# Designing a minibinder for a Streptosporangiaceae phage protein

The target is a phage protein from Streptosporangiaceae, possibly a single domain of it.

Target sequence: MFTNFKIDQAATFRGVAFLSSSPKTAFGSTQQETTKDGTPKWTVEVIGSTVDQFGKPANEVVKIGIASHTDPGKGLTMYTPIELSQFEIGVMEKTRKNPTTGEEKIIGVQVWFRAEAVRPIAAAPPKAA

Starting binder sequence: QESSFRRLVRLLERRAERYKDSKSFRELADYVARAEGSPGGSSVSLLIFALAGAARMMSAEDFREMLRELAQ

In silico complex, binder last:
């Protein structure tokens, strides 16, 4: 079973900047993955920034899957401030079936991040709250 | 607007009575609430950590219900 939900970029980060975009490939393959309809998949890396209570940076790198016929990072340079459209997290359950009873148990989750697109923005001012 | 991590922290708090006898659930809920309460305190890494912990500590039914509420 899997569940998707939207992530509010502005409520989560003070800023988000582009790092890289590359074709999504399976391990050991050079072939770019596609959706069922043949839309190419890309991995976009971004850095999400905030500040702690002392004004010091707190940063994290996020890998985001985007399906697009063109490279979503085309024309972007590293550290360009960006906005993600339809930013979401997908949660897929990992289950194990008891071979004797047939009972299923959730033993973990696999998560991935998705968006529809990336676009550059001017550097946003810090959120005032 | 409220971050998804903050919403998850509240959903875990709502389940505290049901899981009051689970030391691991209480430790998870306390940890993520403390992390959320700091001025910089929302991140996707903490969201992933909290989801993974909750999945292991809650019944499948309760975890799936919590995810549905989070998706609203």
């Amino acid at each position: 079973m899997f569940t998707n939900f939207k992530i509010d970029q502005a409520a989560t980060f003070r800023g988000v900047a582009f790092l890289s975009s590359s074709p999504k490939t399976a391990f050991g393959s050079t072939q770019q993955e596609t959706t069922k309809d043949g839309t190419p998949k890309w991995t976009v890396e971004v850095i999400g920034s905030t500040v702690d209570q002392f004004g010091k940076p707190a940063n994290e790198v996020v890998k985001i899957g985007i399906a697009s016929h063109t490279d979503p990072g085309k024309g972007l340079t590293m550290y360009t401030p960006i906005e993600l459209s339809q930013f979401e997290i997908g949660v897929m359950e990992k289950t194990r079936k008891n071979p004797t009873t047939g009972e299923e148990k959730i033993i973990g989750v696999q998560v991935w991040f998705r968006a529809e697109a990336v676009r550059p923005i001017a550097a946003a001012p810090p959120k005032a709250a | 607007q409220e971050s998804s991590f903050r919403r998850l922290v509240r959903l875990l708090e709502r389940r505290a009575e049901r899981y009051k006898d689970s030391k691991s659930f209480r430790e998870l809920a306390d940890y993520v609430a403390r992390a959320e309460g700091s001025p910089g305190g929302s991140s996707v890494s903490l969201l992933i950590f909290a989801l993974a912990g909750a999945a292991r500590m809650m019944s499948a039914e309760d975890f799936r219900e919590m995810l549905r509420e989070l998706a609203q």

Every structure and every change in binding described here is a computed prediction, and none has been measured.

## Helix 4 and its neighbors

What happens with S4M+L70R? The binder's Ser4, in helix 1, rests against the target's Phe5 and hydrogen-bonds to the backbone of Lys6, while Leu70 in helix 4 also touches Phe5. This design scores far below the baseline, which for now is the starting sequence, and no reliable binding pose emerges. Methionine cannot make serine's side-chain hydrogen bonds, and arginine brings charge to an aromatic contact, so either could be responsible.

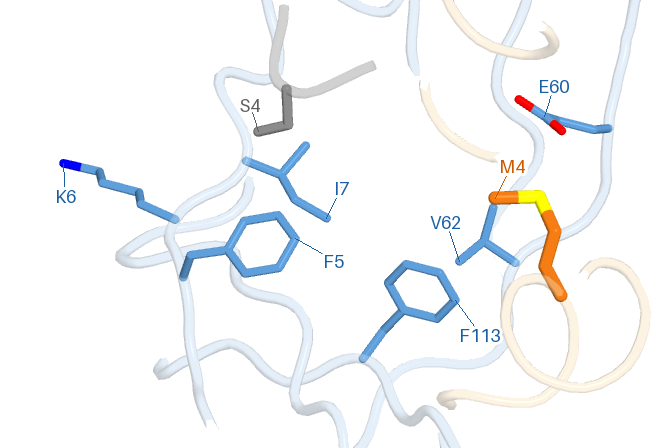
S4M, overlaid on the earlier design's pose near target Phe5 and Lys6, with the old side chain gray, the new one orange and target residues blue. The close-ups each come from a single predicted structure, whose polar contacts are dashed; the text goes by what most predictions agree on, which may be fewer bonds.

How does R64L fare? The binder's Arg64, in helix 4, lies against the target's Met1 and forms a salt bridge with Glu93. The score falls far below the baseline, and the binder can no longer be placed with confidence. Leucine has no charge to offer the glutamate, which suggests that the ion pair helps position this helix.

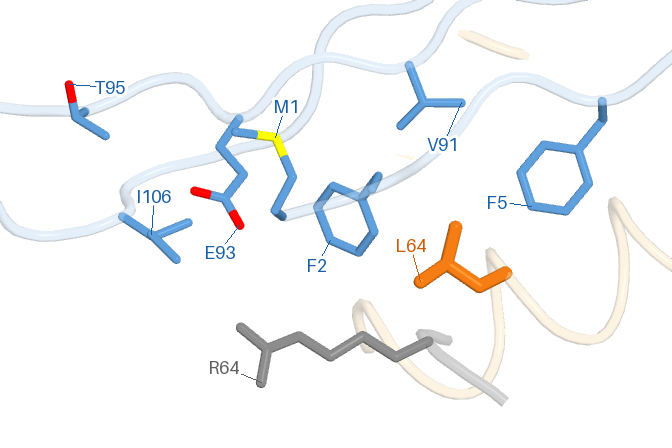
R64L with target Met1, Val91 and Glu93.

What about a negative charge at the same spot, R64D? It replaces the same arginine, the partner of target Met1 and Glu93. This design also scores far below the baseline. Asp64 still touches Met1 but sits close to Glu93, so an attraction has probably become a repulsion.

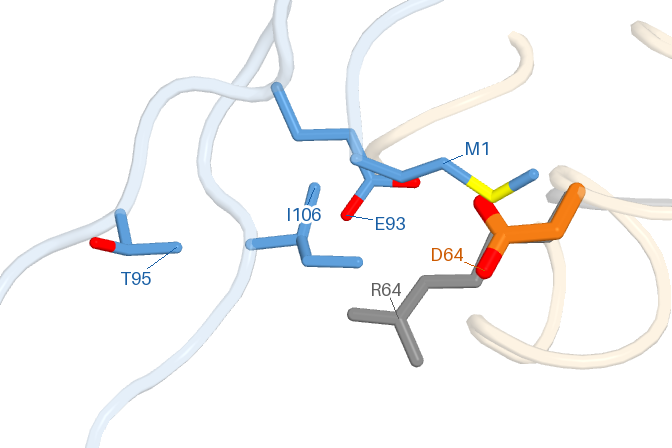
R64D with target Met1 and Glu93.

What does A55F+R68A do? The binder's Ala55, in helix 3, only grazes the target's Ile106 and Val109, and Arg68 in helix 4 has no consistent contact with the target. The pair scores far below the baseline, with no trustworthy pose. A phenyl ring may be too bulky for the space beside that target strand, though losing Arg68 could also affect the binder itself.

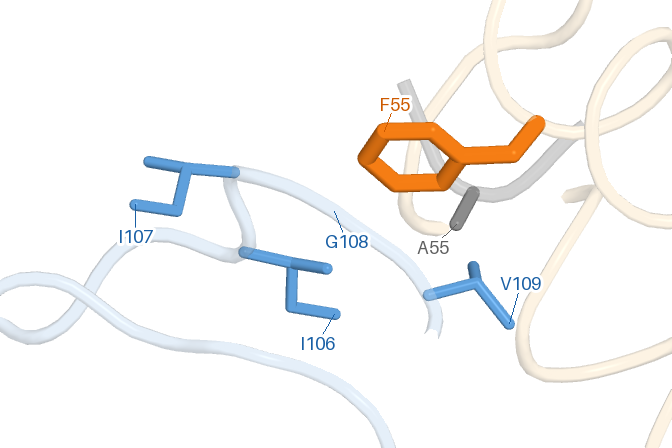
A55F beside the target strand from Ile106 to Val109.

## Helices 3 and 4 against the target's strands

How does V44L compare? The binder's Val44, in helix 3, sits against the target's Phe13 and Phe113, and its backbone hydrogen-bonds to Glu60. The design scores above the baseline and takes its place. Leu44 keeps those contacts and adds target Thr12 and Val62. The longer side chain seems to fill a largely hydrophobic pocket more completely, and leucine is also generally more at home in a helix than valine.

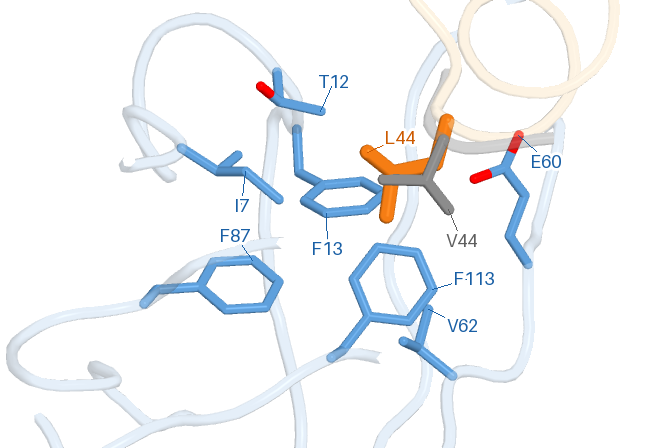
V44L among target Thr12, Phe13, Val62 and Phe113.

What comes of R64L+L70E on this new baseline? The binder's Arg64 now pairs with both Glu93 and Glu104 of the target and touches Met1, while Leu70 rests on Phe5. The result scores far below the baseline, and its pose is uncertain. R64L was already costly alone, so this says little about Glu70, although a carboxylate is an unlikely partner for a phenyl ring.

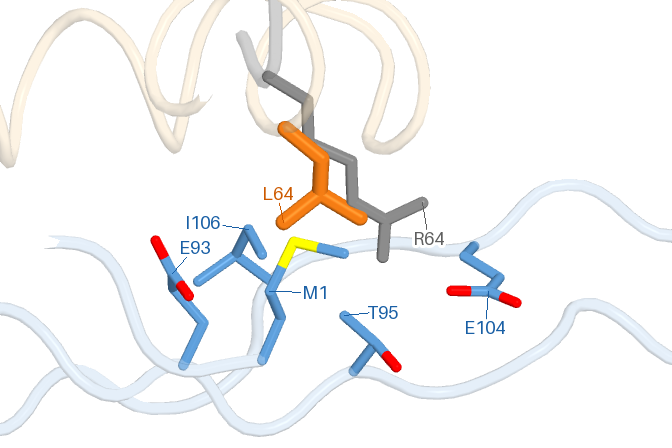
R64L with target Met1, Glu93 and Glu104.

And A60K+L70M? Both mutations are in the binder's helix 4, where Ala60 touches the target's Ile106 and Leu70 touches Phe5. Together they score above the baseline, and both are carried forward. Lys60 and Met70 keep the same partners, while Arg64 loses its salt bridge to target Glu104, so the contacts do not explain the gain. Lysine's hydrocarbon stem may cover Ile106 better, or flexible methionine may suit the ring of Phe5, but neither mutation is tested alone.

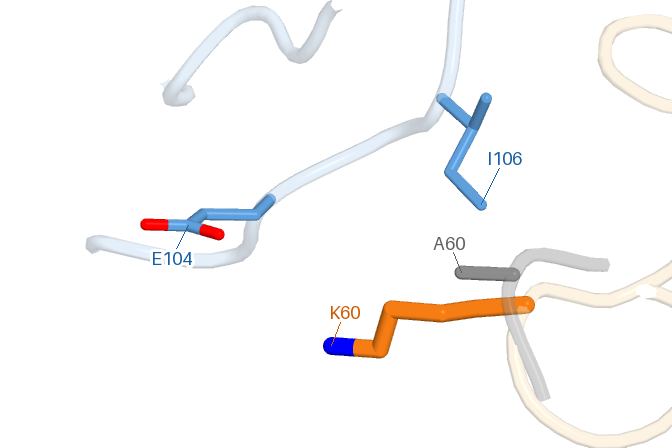
A60K with target Glu104 and Ile106.

## The N-terminus and the Val91 patch

Does Q1S change anything? Gln1, at the binder's N-terminal tip, brushes the target's Asp8 and Ala11. The score is about level with the baseline, so the mutation is not kept. Ser1 makes a hydrogen bond to Asp8, but an exposed bond on a chain end probably offers little over bonding to water.

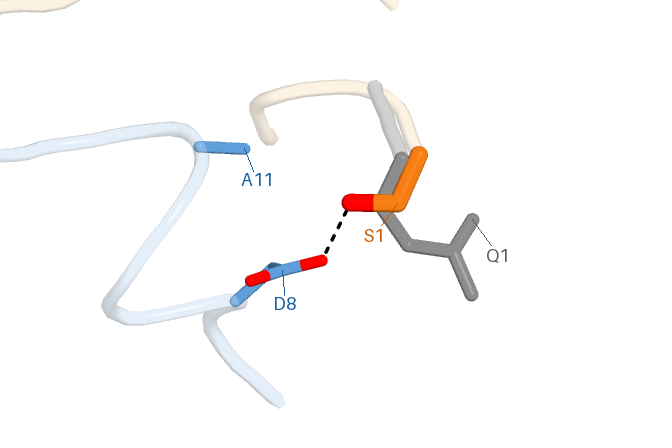
Q1S with target Asp8 and Ala11.

Where does E2D+L67Y land? The binder's Glu2 has only a glancing contact with target Ala11, whereas Leu67 in helix 4 nestles against Thr3 and Val91. It scores far below the baseline. Asp2 remains peripheral, while Tyr67 touches target Met1, Phe5 and Val91 and hydrogen-bonds to the backbones of Thr3 and Val91. The binder's Lys60 also gains a salt bridge to Glu104.

These added contacts do not account for the drop. The large polar ring may fit awkwardly where leucine sat, though E2D cannot be ruled out.

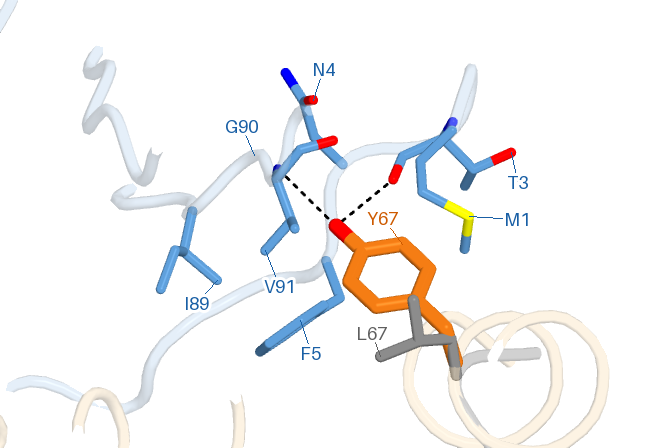
L67Y with target Met1, Thr3, Phe5 and Val91.

## Helix 2 and the edges of the interface

What is the effect of P39R+I48V? The binder's Pro39, in helix 2, leans on the target's Gln53 and Gly55, and Ile48 in helix 3 meets Val111. This design scores above the baseline and becomes the new one. Val48 still meets Val111, while Arg39 makes only light contact with target Thr50, Val51, Asp52, Ala58 and Glu60. A positive charge near two acidic residues may help, as may removing a helical proline or trimming position 48, but the credit cannot be divided.

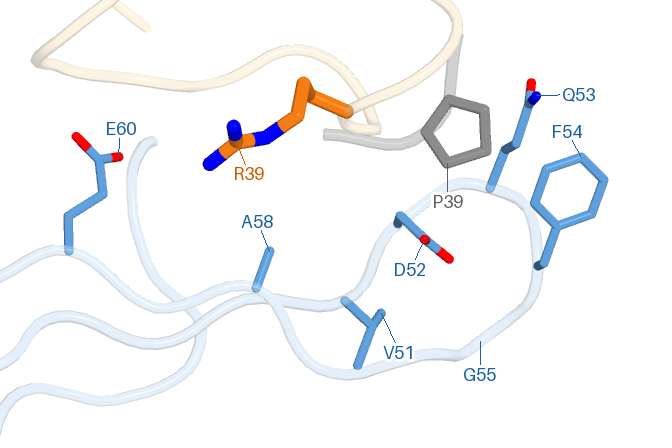
P39R with target Asp52, Gln53, Gly55 and Glu60.

How about S4N+R7K, both in the binder's helix 1? In this baseline Ser4 just skims the target's Phe5, Lys6 and Ile7, and Arg7 has no lasting target contact. The score hardly moves, and the baseline stays. Asn4 lies against Phe5 and Ile7 and hydrogen-bonds to the backbone of Lys6, while the binder's Lys7 stays clear of the target. Elsewhere, binder Leu47 gains contact with target Ile89 and Leu44 loses Ile7, so the small changes may cancel.

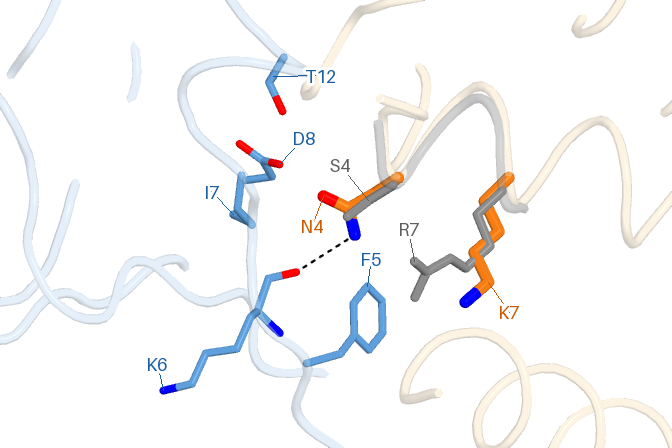
S4N+R7K near target Phe5, Lys6 and Ile7.

Does the side chain matter in S38V? The binder's Ser38, in helix 2, shares a backbone-to-backbone hydrogen bond with target Gln53. The design scores about the same as the baseline and is set aside. Val38 makes the same bond, and binder Val48 picks up a contact with Phe113. A bond between main chains needs no particular side chain, which likely explains the tolerance.

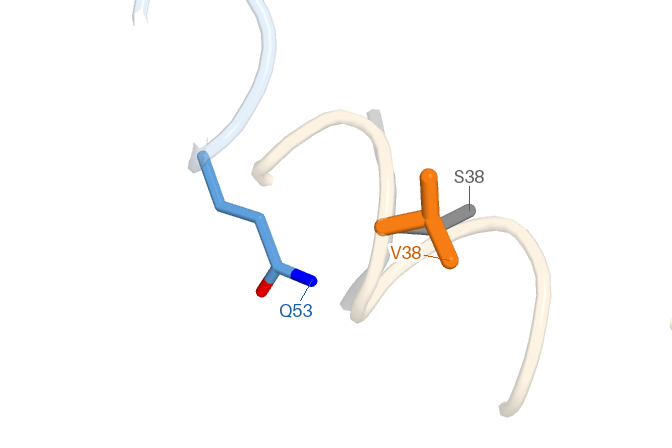
S38V with target Gln53.

## Around Glu93, Ala11 and Val91

How does R64L behave with the accumulated mutations in place? The binder's Arg64 still touches target Met1 and pairs with Glu93. The design scores below the baseline, a milder drop than before. Leu64 keeps only Met1, while binder Lys60 gains contact with target Thr95 and Arg56 loses Ile107. The rest of the interface may now hold the pose better, but the salt bridge still appears to count.

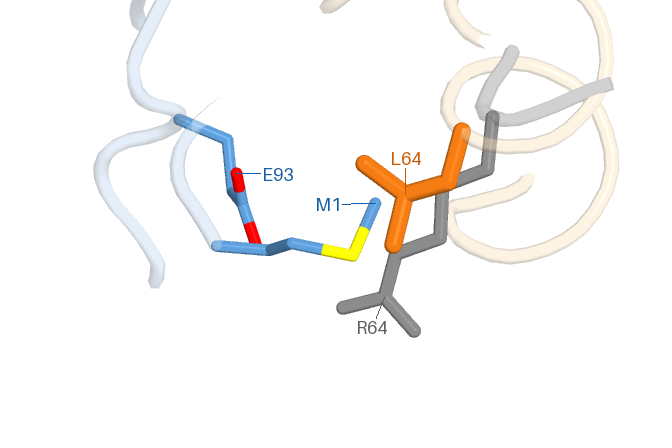
R64L with target Met1 and Glu93.

What follows from S3E+L47Q? Ser3, in the binder's N-terminal loop, touches target Ala11, and Leu47 in helix 3 lightly contacts Ile89. The pair scores below the baseline. Glu3 reaches target Ala11 and Thr12, Gln47 grazes Phe5 and Ile89, and binder Arg56 loses Ile107. A polar amide among hydrophobic residues could be the cost, as could a negative charge with no positive partner.

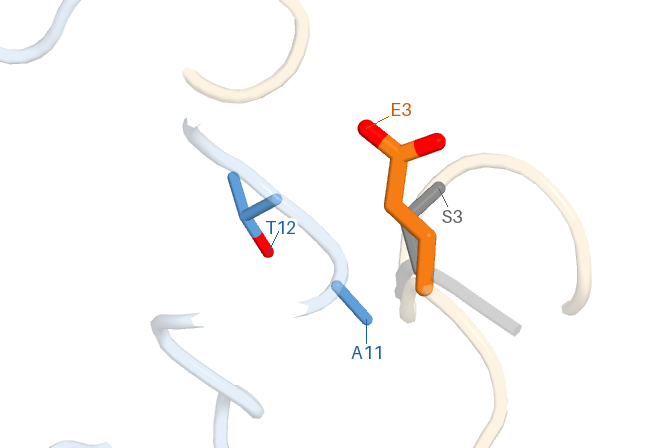
S3E with target Ala11 and Thr12.

What does L67A show? It shortens the binder leucine that sits against target Thr3 and Val91. The score comes out far below the baseline. Ala67 touches Thr3 and Phe5 but no longer reaches Val91, and farther away binder Leu44 loses Thr12 and Arg56 loses Ile107. A methyl group probably leaves a gap here, letting the binder shift.

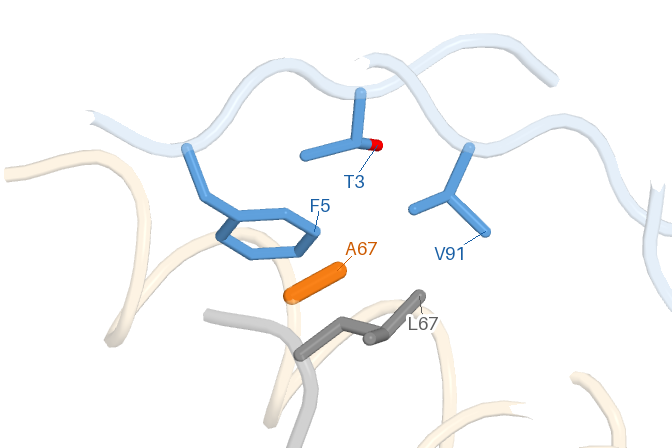
L67A with target Thr3, Phe5 and Val91.

And L67M? It replaces the same leucine, still against target Thr3 and Val91, with an unbranched side chain. This one scores on a par with the baseline, so leucine stays. Met67 preserves both contacts. Taken with the alanine and tyrosine designs, this suggests a site suited to a medium-sized nonpolar residue.

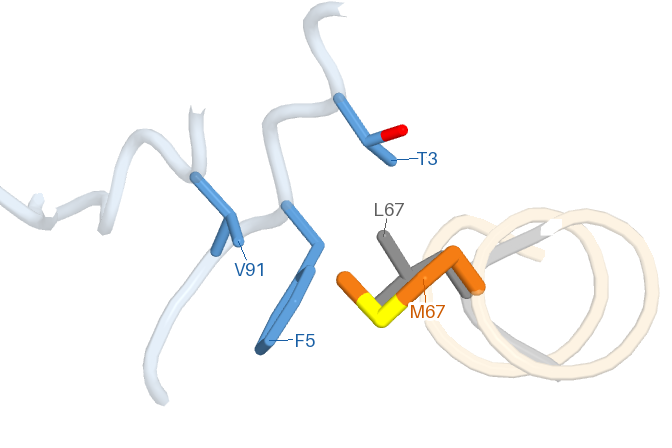
L67M with target Thr3, Phe5 and Val91.

## Along helix 3

How does A55Y do? In this baseline the binder's Ala55 lies against the target's Gly108. The design scores below the baseline. Tyr55 touches target Phe2, Glu93, Ile106, Gly108 and Val109 and hydrogen-bonds to Glu93, while binder Phe63 gains Phe2 and Val91 and Arg64 gains Phe2.

However, three binder contacts disappear: Arg56 with Ile107, Lys60 with Ile106, and Arg64 with Met1. The ring seems to disturb a close fit that alanine allows, consistent with the earlier design carrying A55F.

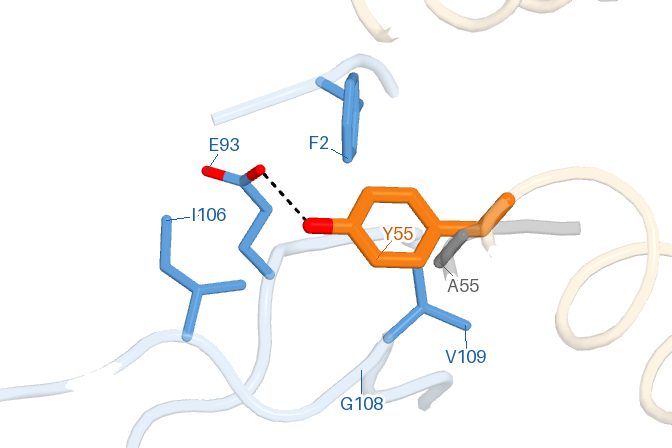
A55Y with target Phe2, Glu93, Ile106, Gly108 and Val109.

What happens with L44A? The binder's Leu44 is surrounded by target Ile7, Thr12, Phe13, Val62 and Phe113, and its backbone bonds to Glu60. The design scores far below the baseline. Ala44 retains only Phe113 and the backbone bond, and new contacts from binder Leu47 to Ile89 and Val48 to Phe113 do not compensate. The preference for leucine over both valine and alanine points to a pocket that needs filling.

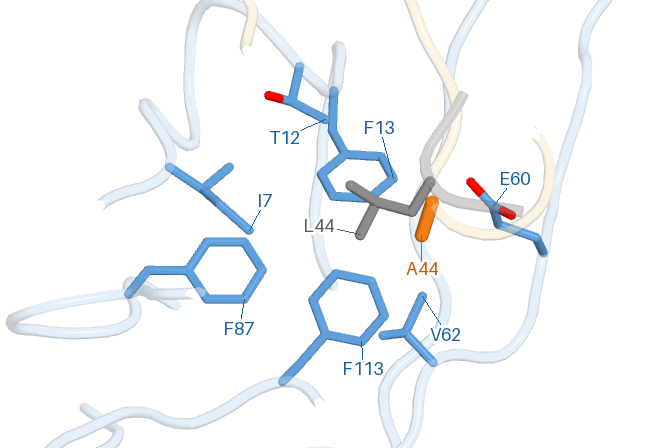
L44A among target Ile7, Thr12, Phe13, Val62 and Phe113.

## What this target wants from a binder

The best design carries P39R+V44L+I48V+A60K+L70M. It scores far above the starting sequence, and its interface is predicted with confidence.

Final binder sequence: QESSFRRLVRLLERRAERYKDSKSFRELADYVARAEGSRGGSSLSLLVFALAGAARMMSKEDFREMLREMAQ

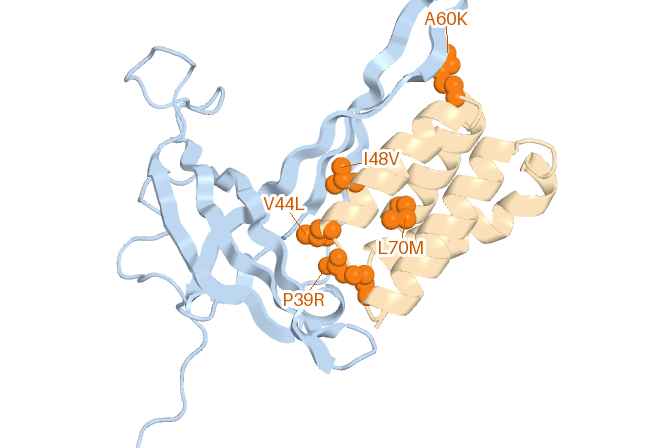
The final complex, with the target pale blue, the binder pale orange and the side chains that differ from the start as orange spheres.

The predictions favor two hydrophobic anchors and a salt bridge. Binder position 44 wants leucine in the pocket lined by target Phe13, Val62 and Phe113. Position 67 wants leucine or methionine against Thr3 and Val91. Position 64 wants its arginine, whose positive charge complements target Glu93.

Around these, the models favor a small residue at binder position 55, facing target Gly108, and nonpolar contact from position 70 to Phe5 and from position 48 to Val111. Binder Phe63 rests on Ile106 and Val109 but is never varied. Arg39 with Val48, and Lys60 with Met70, are supported only as pairs. Positions 1 and 38 tolerate the substitutions tried, as do 4 and 7 when changed conservatively.

The predictions argue against shrinking either anchor to alanine, against leucine or an acid at 64, and against aromatic bulk at 55 and probably 67. Designs with a charge at 70 or glutamine at 47 also score lower, though always alongside another mutation. Extra contacts alone are a poor guide, since both tyrosine designs add several and still score below the baseline.